The starting design is a helical minibinder that lies against a four helix bundle protein from Bacteroidota, using mainly its fourth helix with some help from its third.

Target: MEFESKYHFSFENLIVYQKAITFGEDINKLVETFPKKEMFRLTSQFSRAADSIAANISEGSASTDANFNRYLKMAWDSSHECVTWNTKAFLRAYISKEEFESNRAMLTEIGKMISSLRRKLNVKK

Starting binder: MSEAEKELEKVREEAQKKLEEYKEEFEEFPDVKEVVEEVIKAKNAEDLLEAIEKLLELLGREDLDEDIVDVIKEIIAVLAIAYYEIINQ

A model of the two together, with the target as the first chain:
């Protein structure tokens, strides 16, 4: 993700934040193809959980290390909620196998990055 | 061997590999272990779907550590892909 602003927040340099933003936008576009019956169900649940990953990373990044670690846990939890919604979307045939696997790959990478960052925060202490 | 039977055998082999590879993790979480052991006995796509639903429910537990969560996610993916391949023959 590229930002063309003179001013940056420090969390915008985090690779995990950049990937979480991209994932949230990808899911937002993806759920637009779901049947209208899902509008206030799977569509809203998936997009909200996907956006929550980046939101929690950014909110925690301005905090103490202990509080940041707590927000990173919330981001990690949101990424697993996305695993559930991605699986349900696939089982209901709303997304292709390629989309299912692509989303899982991104969620795995984000989850590993969150876990690595959390470990670094604990070691600093 | 039918395509469905081929997919079921792939799933059974993967379940057996995971049970051995993560033996200690599964001993800590016997209810997760039980679901994966049921996968080895799966006879059709409905059995795979039932296992997927059980594993998704288990992901909601607050007491799971990261290692078993990662294993559950990997197994869910294997099962979901096999289910997809069977029903889209």

All structures and outcomes described here come from computation rather than measurement, and real binding may differ.

At one end of the binder's fourth helix, Glu66 hydrogen-bonds to the target's Ser115, and Val69 rests against its Trp76 and His80. The binder's Lys73 reaches the target's His80, Val83 and Arg104. Further along, the binder's Ile76, Ala77, Ala80, Ile81, Tyr83 and Tyr84 cover a largely nonpolar target surface around Thr87, Phe90, Leu91 and Phe100, and its Glu85 forms a salt bridge with the target's Lys97. From the third helix, Ile52 meets the target's Leu91, and Leu56 its Thr84 and Thr87. Each design below is compared with the parent sequence, the best one found up to that point.

In silico, the p.Glu66Ile/p.Val69Ile/p.Ala80Gly variant's affinity falls far below that of the parent sequence. It has no reliable docked arrangement, so its contacts cannot be read. Isoleucine at 66 cannot keep the side-chain hydrogen bond to the target's Ser115, isoleucine at 69 adds bulk beside its Trp76 and His80, and glycine removes the methyl group facing its Phe90 and Phe100. Any of these could contribute.

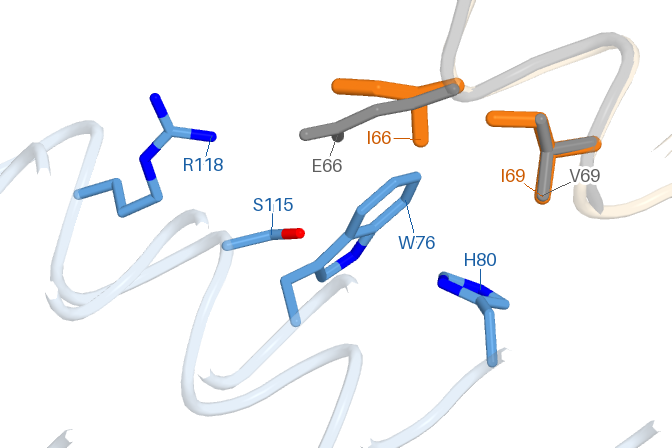
The p.Glu66Ile/p.Val69Ile replacements, overlaid on the parent's pose near target Trp76, His80 and Ser115, with old side chains gray, new ones orange and target residues blue. These views use one predicted model apiece and draw its polar contacts as dashes; the discussion ignores those that don't recur across predictions.

With p.Gly60Gln, predicted binding holds steady. This third-helix position makes no lasting contact with the target as either glycine or glutamine, which probably explains the indifference. The parent sequence stays as it is.

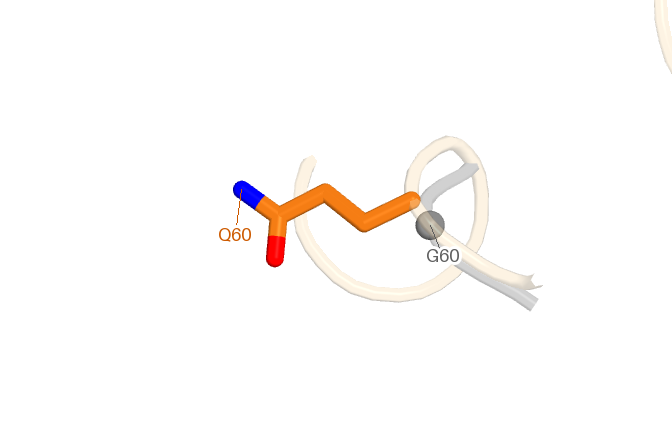
The p.Gly60Gln replacement, with no target residue close enough to draw.

If p.Leu56Glu/p.Val69Phe/p.Ile81Leu is applied to the binder, binding is expected to drop sharply. The variant cannot be placed on the target with confidence. It puts a charge where leucine lay against the target's Thr84 and Thr87, a large ring where valine met Trp76 and His80, and a differently branched side chain beside Phe100. Their effects cannot be separated.

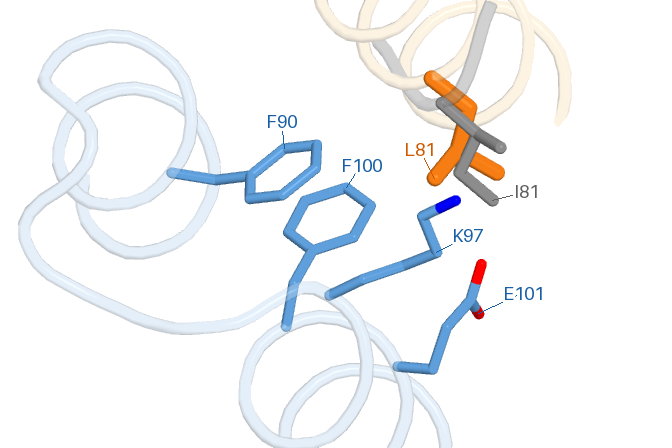
The p.Ile81Leu replacement beside target Phe90, Lys97, Phe100 and Glu101.

The computed affinity of the p.Lys23Pro variant is on par with that of the parent sequence. Neither residue at this first-helix position engages the target, although elsewhere the binder's Ile76 loses touch with the target's Thr87. Proline usually strains a helix, so a neutral prediction says little about folding. The replacement is not kept.

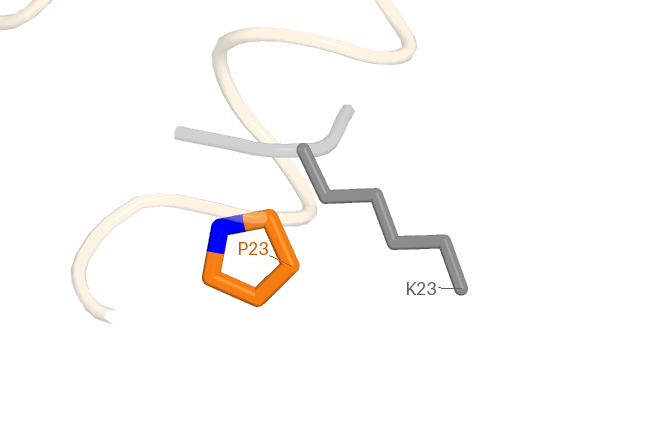
The p.Lys23Pro replacement, with no target residue within drawing distance.

With p.Lys73Gln, modelled binding improves greatly. The binder's lysine lay against the target's His80 and Val83, hydrogen-bonded to His80, and had a backbone-mediated hydrogen bond with Arg104. Glutamine keeps the Val83 and Arg104 contacts and bonds to the backbone of His80. A neutral amide plausibly suits this spot better than a positive charge so near an arginine.

Other contacts appear too: the binder's Glu66 forms a salt bridge with the target's Arg118, its Asp70 hydrogen-bonds to His80, and its Tyr84 leans on Lys97. This design becomes the parent sequence.

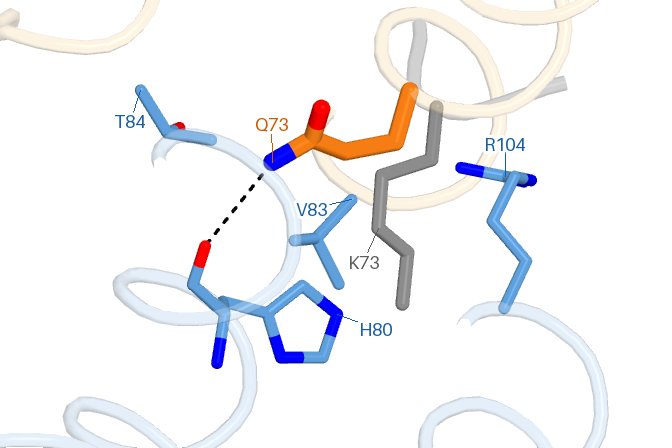
The p.Lys73Gln replacement among target His80, Val83, Thr84 and Arg104.

If p.Glu66Lys/p.Gln73Asn/p.Glu85Gln is applied, predicted binding goes down steeply. Lysine at 66 gives up the target's Trp76 and Arg118 and only rests against Ser115. Asparagine, one carbon shorter than glutamine, keeps Val83 and Arg104 but misses the backbone of His80. Glutamine at 85 merely grazes the target's Lys97, where glutamate made a salt bridge. The binder's Asp70 also lets go of His80, and its Ile81 replaces Tyr84 against Lys97. The combined loss of polar contacts is a likely cause.

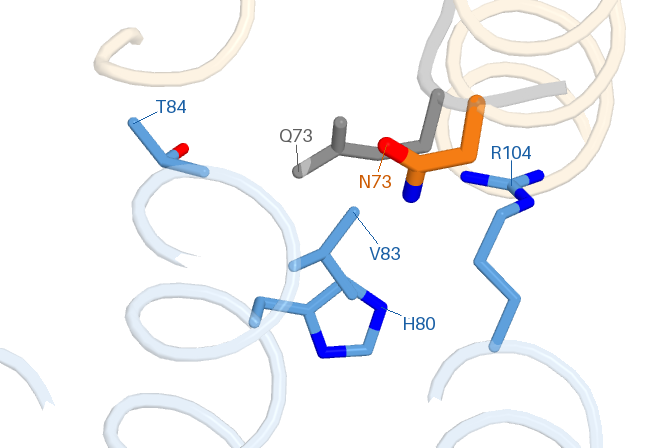
The p.Gln73Asn replacement among target His80, Val83, Thr84 and Arg104.

In silico, the p.Glu66Asp/p.Ala80Gly/p.Glu85Asp variant's affinity declines heavily. Both shortened acids still find partners: Asp66 keeps the target's Trp76 and Arg118 and adds a salt bridge to the target's Lys73, while Asp85 still pairs with Lys97. Glycine at 80, however, only brushes the target's Phe90 and Leu91, where alanine sat against Phe90. Since glycine also tends to loosen a helix, it is the natural suspect, though this design does not isolate it.

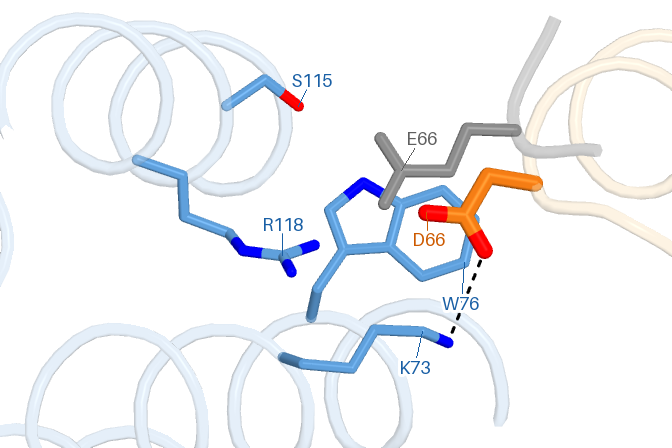
The p.Glu66Asp replacement near target Lys73, Trp76, Ser115 and Arg118.

With p.Glu66Lys/p.Ala80Val/p.Tyr84Asp, computed binding weakens markedly, and no dependable pose emerges. The charge facing the target's Arg118 is reversed, a branched side chain replaces the methyl group against its Phe90, and a small acid replaces the ring that covered Phe90 and Lys97. Each is a plausible liability.

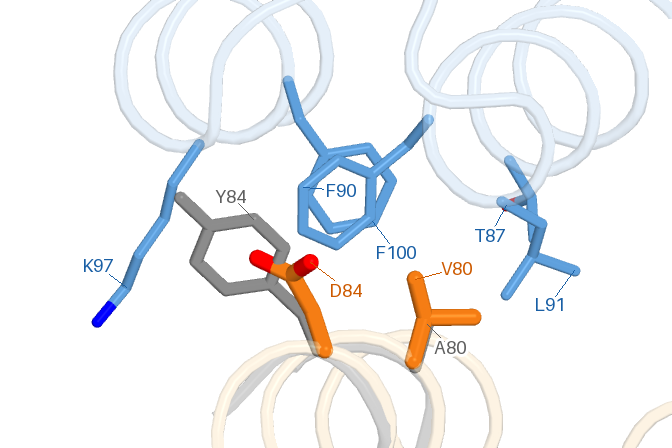
The p.Tyr84Asp/p.Ala80Val replacements, overlaid on the parent's pose near target Phe90, Leu91, Lys97 and Phe100.

If p.Ala77Glu is applied, binding is predicted to go down a long way. Like alanine, glutamate touches the target's Phe100 and Arg104, and it adds a salt bridge to Arg104. The binder's Leu56 also gains the target's Lys88, and its Gln73 settles against His80. These gains do not explain the result. Perhaps the helices approach too closely here to hold a longer side chain comfortably.

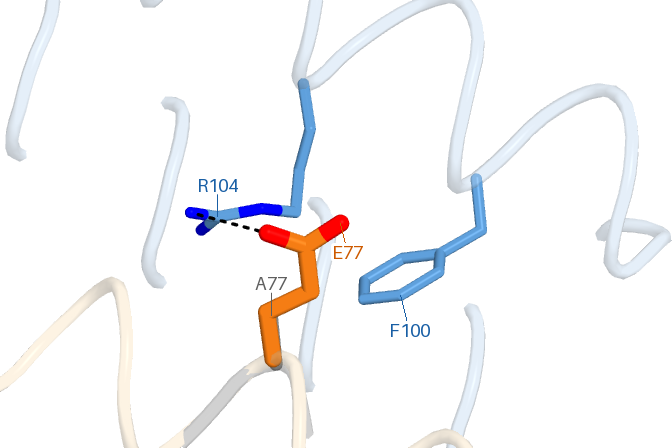
The p.Ala77Glu replacement beside target Phe100 and Arg104.

The p.Ile81Phe variant's modelled affinity is far below that of the parent sequence. Isoleucine lies against the target's Phe100 and Glu101, whereas phenylalanine leaves both and contacts Lys97. The ring appears unable to occupy the same space, so a larger hydrophobic residue ends up with less useful packing.

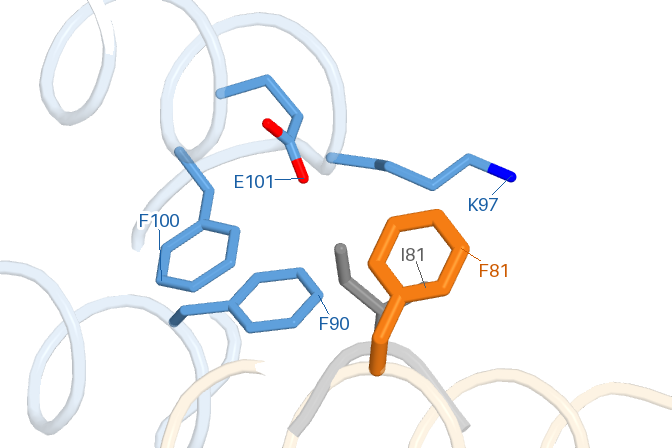
The p.Ile81Phe replacement beside target Phe90, Lys97, Phe100 and Glu101.

With p.Leu59Arg/p.Ala77Tyr/p.Tyr84Asp, predicted binding weakens severely, leaving no trustworthy pose. Leu59, in the third helix, only skimmed the target's Thr84, and arginine brings a charge there. Tyrosine at 77 may crowd the target's Phe100 and Arg104, while aspartate at 84 again removes the ring from Phe90 and Lys97. No single replacement can be blamed.

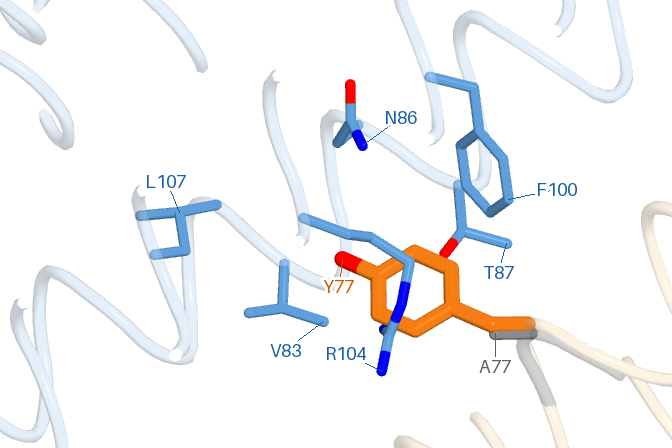
The p.Ala77Tyr replacement, overlaid on the parent's pose near target Val83, Thr87, Phe100 and Arg104.

If p.Ala77Leu is applied, binding is expected to fall substantially. Leucine touches the same target residues as alanine, Phe100 and Arg104, so the contacts offer no explanation. Because both a charged and a nonpolar side chain fare poorly here on their own, size seems the likelier problem.

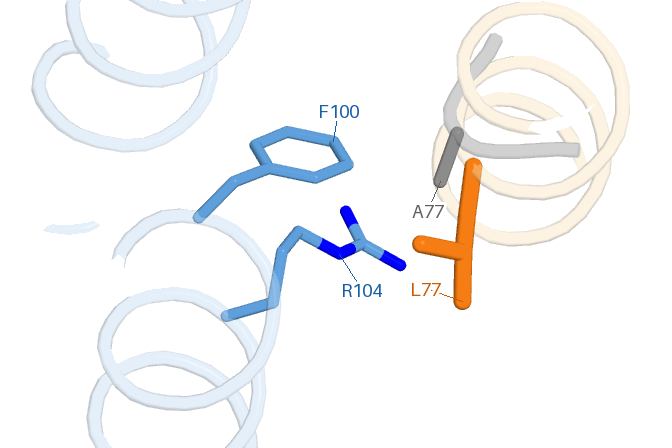
The p.Ala77Leu replacement beside target Phe100 and Arg104.

In silico, the p.Ala80Phe variant's affinity is much lower than the parent sequence's. Alanine sits directly against the target's Phe90, and with phenylalanine the binder has no convincing placement. An aromatic partner might seem attractive, but there is probably no room for it between the helices.

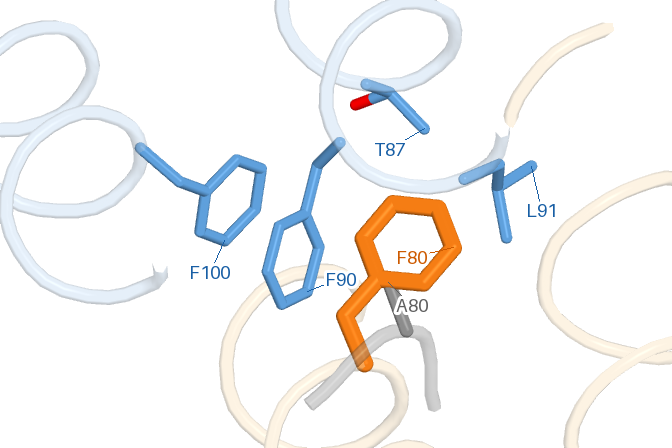
The p.Ala80Phe replacement among target Thr87, Phe90, Leu91 and Phe100.

With p.Leu56Val/p.Ala77Gln/p.Ile81Arg, modelled binding weakens greatly, and the pose is uncertain. Valine shortens a side chain that only just reached the target's Thr84. Glutamine enlarges position 77, and arginine puts a long, charged group where isoleucine met the target's Phe100 and Glu101. The decline agrees with the single replacements at 77 and 81, without showing which change matters most.

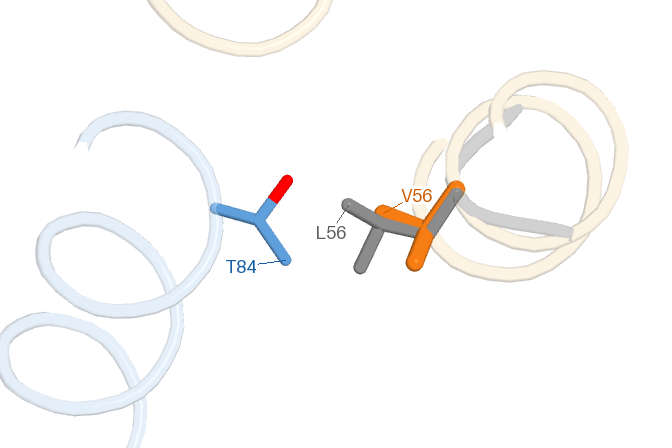
The p.Leu56Val replacement, overlaid on the parent's pose beside target Thr84.

If p.Val35Ala/p.Leu56Phe/p.Gly60Gln is applied, predicted binding goes up. Position 35, in the second helix, and position 60 make no lasting target contact before or after. Phenylalanine at 56 spreads over the target's Thr84, Thr87 and Lys88, where leucine hardly reached Thr84, and the binder's Ala80 gains the target's Leu91. The added packing is a reasonable explanation, especially as p.Gly60Gln was neutral alone, but p.Val35Ala may also contribute. All three replacements enter the parent sequence.

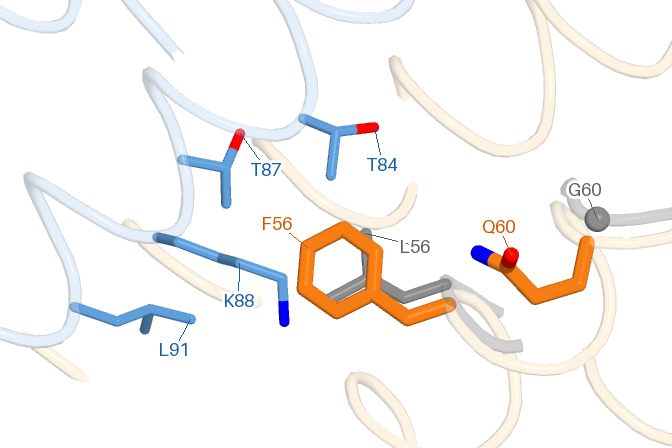
The p.Leu56Phe/p.Gly60Gln replacements, shown with target Thr84, Thr87, Lys88 and Leu91.

The computed affinity of the p.Phe56Leu/p.Glu66Asp/p.Asp70Phe variant improves over that of the parent sequence. Position 56 returns to leucine and touches only the target's Thr84. Aspartate at 66 stays against Trp76 and trades the Arg118 salt bridge for a hydrogen bond to Ser115. Phenylalanine at 70 gives up aspartate's bond to His80 and lies across the target's Trp76, Gly111, Lys112 and Ser115. Glycine has no side chain, so Gly111 plausibly leaves a hollow for the ring, although the replacements are not tested separately.

Elsewhere, the binder's Leu49 gains the target's Leu91, Glu53 pairs with Lys88, and Leu59 reaches Val83. The binder's Gln73 loses a hydrogen bond to Thr84, and Ala80 parts from Leu91. This design is kept.

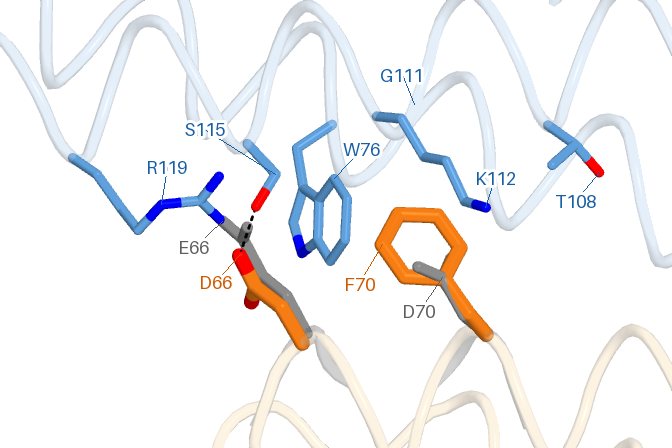
The p.Glu66Asp/p.Asp70Phe replacements near target Trp76, Gly111, Lys112 and Ser115, with the old binder overlaid on the new pose.

That design is the best overall. It differs from the start by p.Val35Ala/p.Gly60Gln/p.Glu66Asp/p.Asp70Phe/p.Lys73Gln, has a confidently modelled interface, and is predicted to bind far better.

Final binder: MSEAEKELEKVREEAQKKLEEYKEEFEEFPDVKEAVEEVIKAKNAEDLLEAIEKLLELLQREDLDDDIVFVIQEIIAVLAIAYYEIINQ

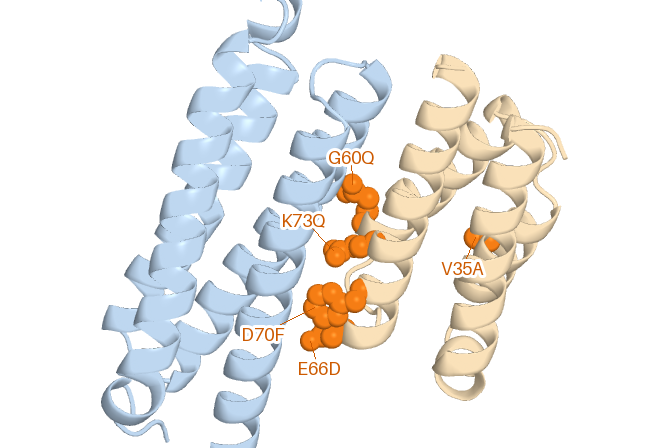
The whole final complex, with the target pale blue, the binder pale orange and side chains that differ from the start as orange spheres.

Against this target, the predictions favor a closely fitted fourth helix. The clearest preference is for glutamine over lysine at binder position 73, beside the target's His80, Val83 and Arg104. They favor alanine at 77 and 80 and isoleucine at 81, facing the target's Phe90 and Phe100. Larger residues at these three positions are best avoided, even when they add a salt bridge, and both designs with glycine at 80 also fare poorly.

Evidence for the other positions comes from combined replacements and retained contacts, so it is less firm. The favored designs keep valine at 69 against the target's Trp76 and His80, and tyrosine at 84 against its Phe90 and Lys97. They have acids at 66, near the target's Ser115 and Arg118, and at 85, opposite Lys97. The best adds an aromatic ring at 70 over the target's Trp76 and Gly111. On the third helix, leucine or phenylalanine suits position 56 beside the target's Thr84, with nonpolar residues at 49 and 52 against Leu91. Lysine at 66, aspartate at 84 and glutamate at 56 appear only in designs predicted to bind much more weakly.